# Tuning a nanobody against a dienelactone hydrolase domain

The target was a dienelactone hydrolase domain-containing protein from Silvanigrellales: MSTPSWRLRMKTMDIEYRVDDTLCRGYLVEPNAQGAKLPGIIFYTDFWGVTERQKKTAEKLANMGAVVLVADMYGNQQCGKTFEDSGRLMNSVIKDNAVYKNRIVTPFELLKKNLHVNQNKLFSIGYCFGGASSLMLARIGEGLTGAISLHGLLTSHIRVSANKKMPKLLVLHGAQDPLVSDQDIKSFNEEMQGCHADYTFISFGNCKHAFSNAEAEENNMTSYSYSADKRSDVYIRQFLTENF

The starting binder was a 126-residue nanobody (VHH): EVQLLESGGGLVQPGGSLRLSCAASGFDSFFFLESWVRQAPGKGPEWVSGILLASGRTYYADSVQGRFTISRDNSKNTLYLQMNSLRAEDTAVYYCARFLYSKLDPARKRLVIDSRGQGTLVTVSS

Predicted complex (target, then binder):
């Protein structure tokens, strides 16, 4: 049985690229645009890596009419098996700022060069570790239209200069996230206001870290929130489509 | 590789104060609770206090709440424990250690310490 011709079809594939000496395998999702160039979204995963859940999230984003590339931060599409294993993988990347920057920027530049991508409509999105990575791309990258962070760290050793033209920002934050303090929020606001960024910050008053992940362990750090997850979907869609 | 080195222990009278230091080298983790753990003679280890590296939030065991203050100087990668109003029962070898915050359970009788320093002895005695 063939799928009716009026349904949007998506092409998915792994795409290899090197960051320094590391072979990375991103996950690329291309909707059928019938020759039109589409917005591009670089997707940075949480610290579990390029999991099936996050591939499905990338496909949902692509259904909005965008080419989505899921970056492989760890190389060889490695995924953590436990919280500790994921921590070691993440630490291997972030321990060296130059390595971390290259892991963020290289796949973004690859997305820019995709023949189906409109280079004037580029976005980043990320969750947890990927949220911090999306904001980092906003600070250090060129040609980004918008950046989205969900339950990510907000502050960085690398601060944006007053002269940097920031992309538009959407930050979805859990107010009870122990990884982000009130001082971190204040510092982030001062940084973004200092460079005159066009940013929206949404704080979910009863949410912890990982509030958008239905597979999150329930503990003192993480907890899933169905309502915050669904509201996040609405806010993400509005942010993307109004800037497409 | 992470290396942890404690210092600042010594002999102090009850009611006195002491400041412990822990120099760390190597990598920082946003998810780690950098902690002080103490082990009194003949007893198991007791988690005392911790600071979450990502946010700077601090946590204390009930036995030391209000008397001890944990802090960190991120520019020096150094963890501190300011101990005031010391009591005889505070006598122990003090270690700095790292835990995953999500795994913290101060009610547990046994601690599994993934990494720690060599320790510094605090003796509270007349």
């Amino acid at each position: 049985m063939s799928t009716p011709s009026w349904r949007l079809r998506m092409k998915t594939m792994d795409i290899e690229y090197r960051v320094d000496d590391t072979l990375c395998r991103g996950y690329l999702v291309e909707p059928n645009a019938q020759g039109a160039k589409l917005p591009g979204i670089i997707f940075y995963t949480d610290f579990w890596g390029v999991t099936e859940r996050q591939k499905k999230t990338a496909e949902k984003l692509a259904n909005m009419g965008a080419v989505v590339l899921v970056a492989d931060m760890y190389g060889n599409q490695q995924c953590g098996k436990t919280f500790e294993d994921s921590g070691r993988l993440m630490n291997s990347v972030i321990k060296d700022n130059a390595v971390y920057k290259n892991r963020i920027v290289t796949p973004f530049e690859l997305l820019k060069k995709n023949l189906h991508v409109n280079q004037n409509k580029l976005f980043s999105i990320g969750y947890c570790f990927g949220g911090a990575s999306s904001l980092m791309l906003a600070r250090i990258g060129e040609g980004l239209t918008g950046a989205i962070s969900l339950h990510g760290l907000l502050t960085s050793h690398i601060r944006v200069s007053a002269n940097k033209k920031m992309p538009k920002l959407l930050v979805l934050h859990g107010a009870q996230d122990p990884l982000v303090s009130d001082q971190d929020i204040k510092s982030f606001n001062e940084e973004m206001q200092g460079c005159h960024a066009d940013y929206t910050f949404i704080s979910f008053g009863n949410c912890k870290h990982a509030f958008s992940n239905a597979e999150a362990e329930e503990n003192n750090m993480t907890s899933y929130s169905y309502s915050a997850d669904k509201r996040s979907d609405v806010y993400i869609r509005q942010f993307l489509t109004e800037n497409f | 590789e992470v290396q942890l080195l404690e210092s600042g222990g010594g002999l102090v009278q009850p009611g006195g104060s002491l400041r412990l230091s822990c120099a760390a080298s190597g990598f920082d983790s946003f998810f780690f609770l950098e902690s002080w753990v103490r082990q009194a003679p003949g007893k198991g280890p007791e988690w005392v206090s911790g600071i979450l590296l990502a946010s700077g939030r601090t946590y204390y065991a009930d036995s030391v709440q209000g008397r001890f203050t944990i802090s960190r100087d991120n520019s020096k990668n150094t963890l501190y424990l300011q101990m005031n109003s010391l009591r005889a029962e505070d006598t122990a070898v003090y270690y700095c250690a790292r835990f995953l915050y999500s795994k913290l359970d101060p009610a547990r009788k046994r601690l599994v310490i993934d990494s720690r320093g060599q320790g510094t002895l605090v003796t509270v005695s007349s």

The site combined a helical stretch of the target around F83 and M90 with loops containing F47, P178 to S181, and N219 to M221. The nanobody's CDR1 reached the helical side, CDR2 lay along the P178 loop, and CDR3 spanned F83 and N220. Numbering is sequential along each chain, not an antibody scheme.

All structures and outcomes here were computed, and none was measured. Each mutant was compared with the current lead, the best design up to that point.

## CDR3 and CDR2 against the target's loops

L104F replaced a CDR3 leucine that only grazed the target's N220. The mutant was predicted to bind more tightly and became the current lead. The backbone of F104 hydrogen-bonded to N220, binder P106 settled against the same residue, and binder D28 gained a backbone hydrogen bond to target N91. The ring may have helped indirectly, by shaping CDR3.

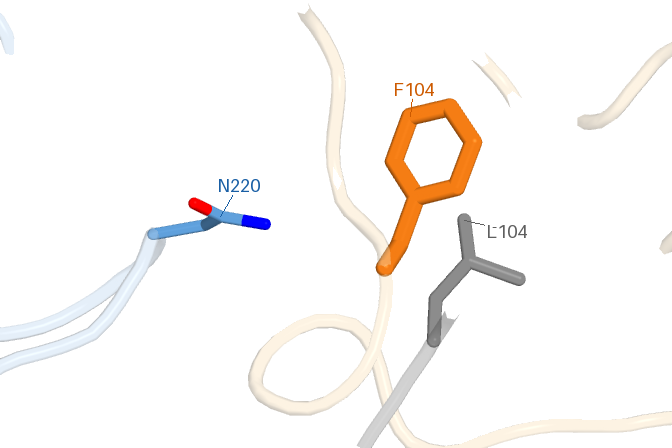
L104F beside target N220, with the old side chain gray, the new one orange and the target blue. Here and below, any dashes link polar atoms that lie close in one sampled model; the discussion ignores those that don't recur across predictions.

A54I+R57I changed CDR2, where A54 rested on target L179 and R57 lay against P178, hydrogen-bonding to the backbones of P178 and V180. Predicted affinity fell steeply, and the mutant could not be placed reliably on the target. An isoleucine side chain cannot make arginine's hydrogen bonds, and it might also crowd position 54, but the two effects could not be separated.

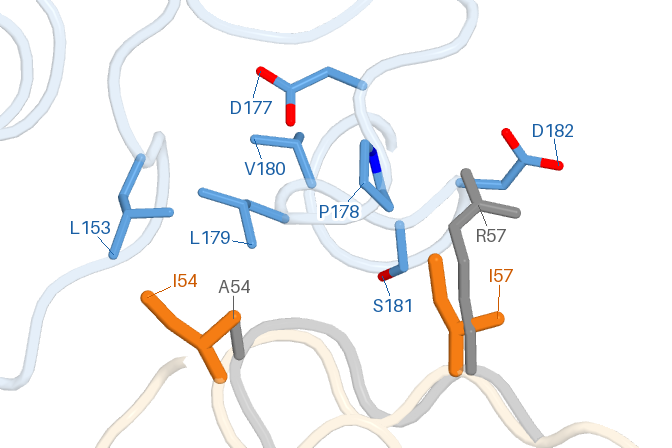
A54I+R57I near target L153 and the stretch from D177 to D182.

## Around the target's helical stretch

D28T removed a negative charge from CDR1, at the residue whose backbone bonded to target N91. Predicted affinity hardly moved, so D28 stayed. Threonine only brushed N91, while binder L100 picked up a contact with target E84.

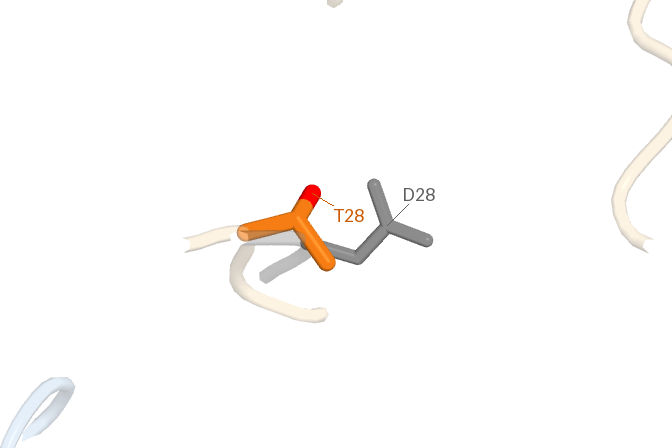
D28T, with no target residue close enough to be drawn.

F27W enlarged a CDR1 ring that sat against target G87 and N91. This mutant was expected to bind about as well as the current lead and was set aside. Tryptophan also reached R88, but the extra surface apparently added little.

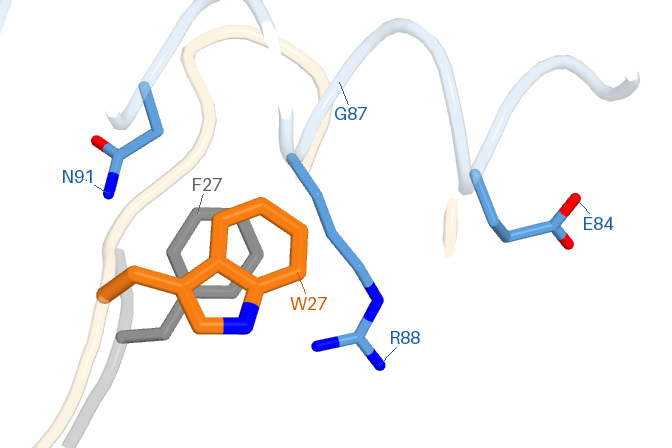
F27W with target E84, G87, R88 and N91.

F99G stripped the side chain from a CDR3 residue that had no consistent contact with the target. Predicted affinity rose, and the substitution was carried forward. Glycine made no lasting contact either, yet binder L100 met target E84 and binder K103 formed a salt bridge with it. Less bulk or a freer backbone may have let the loop position these neighbors better.

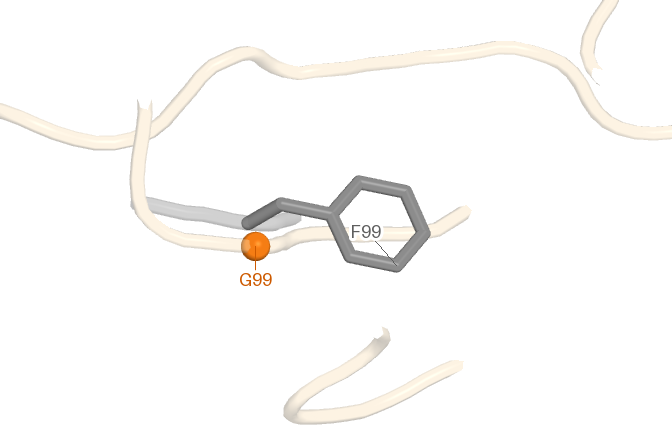
F99G, with no target residue near enough to appear.

## The contacts at N220, N91 and M221

Y101K put a flexible, charged side chain in place of a CDR3 tyrosine that nestled against target P178, N220 and M221, its backbone bonded to N220. The result was expected to be a far weaker binder. No dependable model of the complex emerged, but lysine probably could not replace a flat ring against proline and methionine.

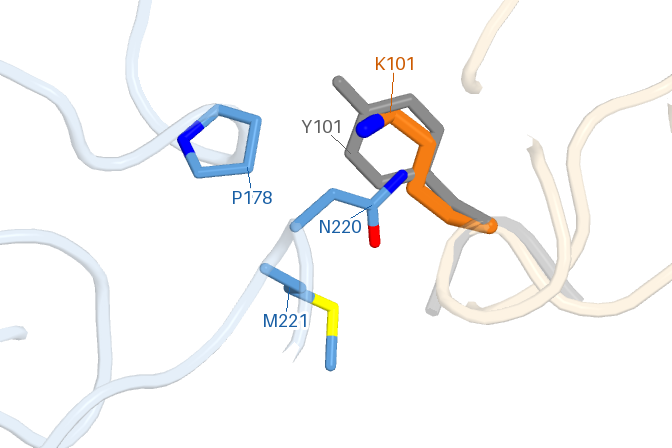
Y101K laid onto the earlier design's pose, with target P178, N220 and M221.

D28T was tried again, now alongside G99, in a design where D28 only skimmed target N91. This time the mutant was predicted to bind more tightly, and T28 joined the current lead. Threonine touched N91 just as lightly, so the contacts did not explain the gain. The same substitution can fare differently in a different background.

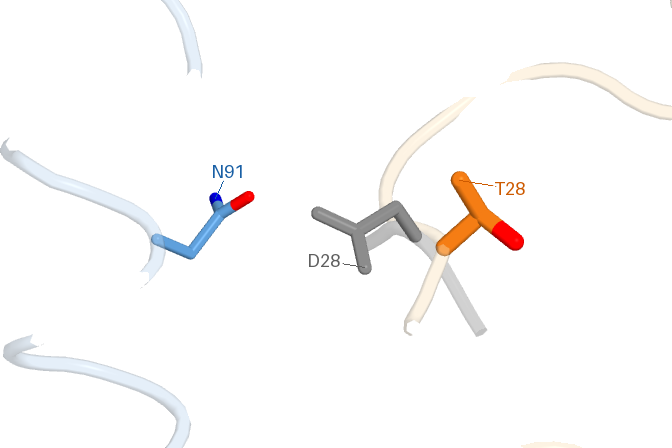
D28T next to target N91.

S102A removed the hydroxyl from a CDR3 serine lying against target M221. Predicted binding was essentially unchanged, and serine was retained. Alanine kept the M221 contact, suggesting that the hydroxyl contributed little.

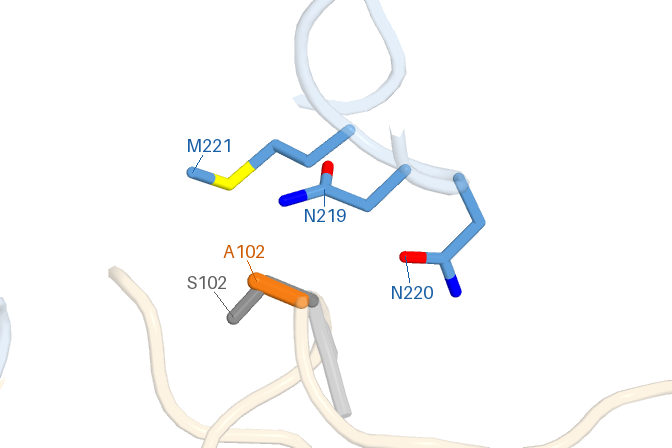
S102A with target N219, N220 and M221.

## CDR2 at L179 and CDR1 at N91

A54G deleted the methyl group that this CDR2 residue set against target L179. The mutant was predicted to bind more weakly. Glycine made only glancing contact with L153 and L179. Elsewhere, binder F30 moved from target I94 to M90 and L179, and S102 reached N219, while F31 lost M90 and K103 lost its salt bridge. The methyl may have helped seat the whole interface.

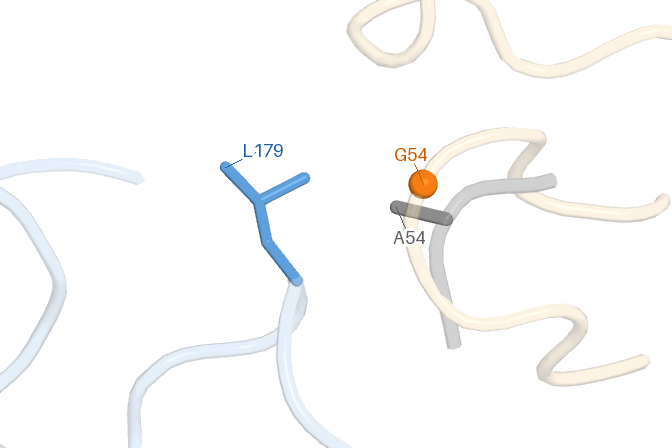
A54G beside target L179.

F27Y added a hydroxyl to the CDR1 ring resting on target N91. Predicted affinity held level, and F27 remained. Tyrosine made lighter contact with N91, and the bridge from binder K103 to target E84 disappeared, which suggests that this ion pair was not essential.

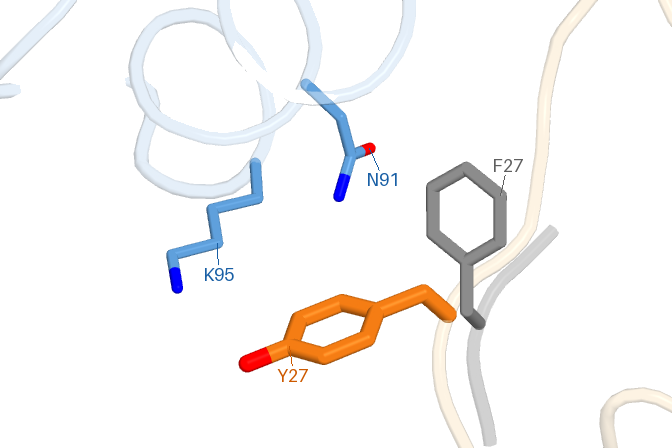
F27Y with target N91 and K95.

## Along the N220 and P178 loops

Y101F took the hydroxyl off the CDR3 tyrosine that met target P178, N220 and M221. The mutant was expected to be a comparable binder, so the current lead kept tyrosine. Phenylalanine preserved the P178 and N220 contacts and the backbone hydrogen bond, though not the M221 contact. Taken with Y101K, this pointed to the ring as the useful part.

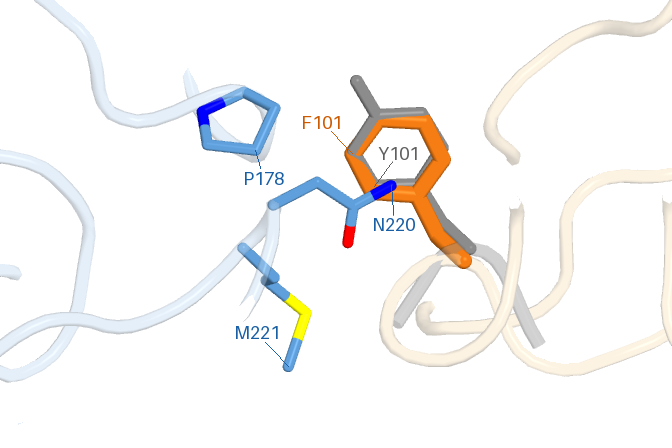
Y101F with target P178, N220 and M221.

F104T put a small, branched, polar residue where CDR3 made a backbone hydrogen bond to target N220. Predicted affinity dropped sharply, leaving no trustworthy bound arrangement to inspect. Threonine has the same backbone groups, so the side chain presumably mattered for holding them in place. The order of phenylalanine, leucine, then threonine fit a preference for hydrophobic bulk.

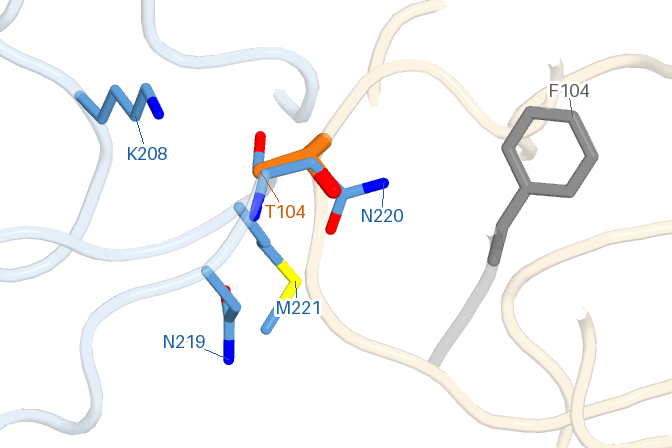
F104T laid onto the earlier design's pose, with target K208, N219, N220 and M221.

A54N brought a larger, polar side chain to the CDR2 contact with target L179. A weaker binder was predicted, and alanine stayed. Asparagine touched L153 and hydrogen-bonded to T155 and the L179 backbone, but binder L52 lost L179, and binder F30 again traded I94 for M90 and L179. The new bonds probably did not repay the disturbed packing.

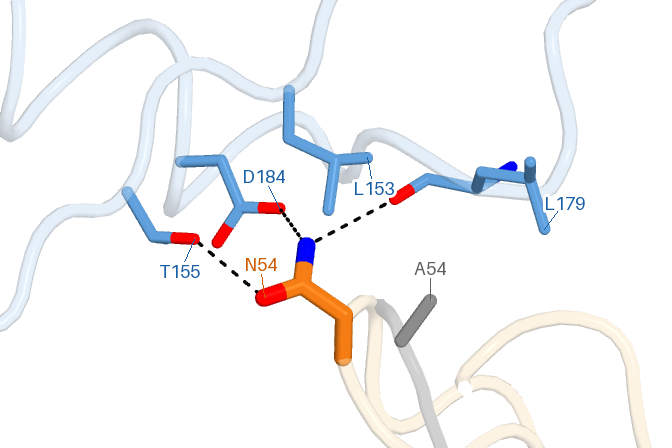
A54N among target L153, T155, L179 and D184.

## The patch around F83 and M90

F30I+S102N changed a CDR1 phenylalanine that leaned on target I94 and the CDR3 serine beside M221. Predicted affinity rose, and both substitutions entered the current lead. I30 lay against M90, N102 touched both F83 and M221, and binder P106 regained N220. Fuller coverage of this hydrophobic patch may explain the gain, though neither substitution could be credited alone.

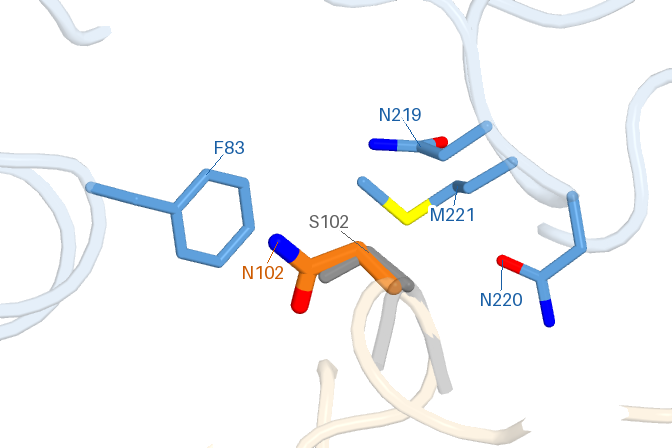
S102N with target F83, N219, N220 and M221.

F31V shrank a CDR1 residue surrounded by target F47, F83, M90, L179 and M221. The mutant was predicted to bind much more weakly and was dropped. Valine reached only F83 and L179, although binder S55 gained a contact with target S181. The shorter side chain likely left much of a hydrophobic pocket unfilled.

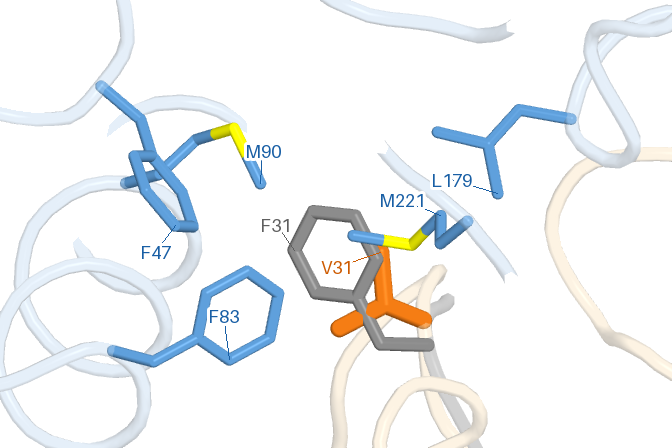
F31V amid target F47, F83, M90, L179 and M221.

## What this target wants from a binder

The best design carried D28T+F30I+F99G+S102N+L104F and was predicted to bind far more tightly than the start: EVQLLESGGGLVQPGGSLRLSCAASGFTSIFFLESWVRQAPGKGPEWVSGILLASGRTYYADSVQGRFTISRDNSKNTLYLQMNSLRAEDTAVYYCARGLYNKFDPARKRLVIDSRGQGTLVTVSS

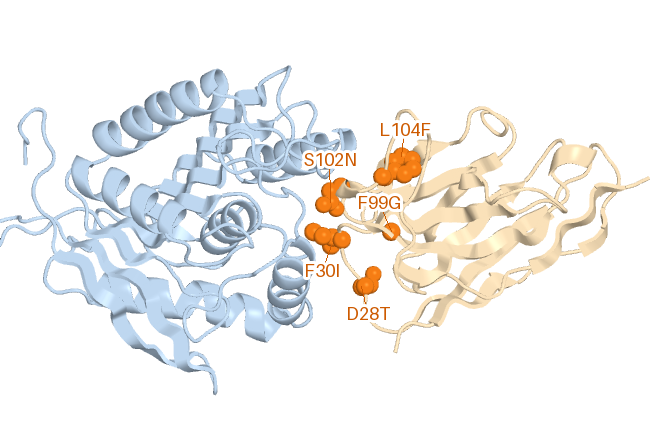
The final complex, with the target pale blue, the binder pale orange and side chains that differ from the start as orange spheres.

The predictions favor aromatic residues at three binder positions: F31 in the hydrophobic pocket, tyrosine or phenylalanine at 101 against target P178 and N220, and F104 where the backbone meets N220. Valine, lysine and threonine, respectively, brought large predicted losses there.

Along the target's P178 loop, they favor alanine at binder position 54 over glycine or asparagine. R57 and its bonds to the target backbone look worth preserving, although it was only changed together with A54.

They also favor glycine at binder position 99, threonine at 28 in that background, and I30 paired with N102. Position 27 accepted every aromatic residue tried. The changes to avoid are those that give up the key rings or disturb the close fit at target L179, even in exchange for new hydrogen bonds.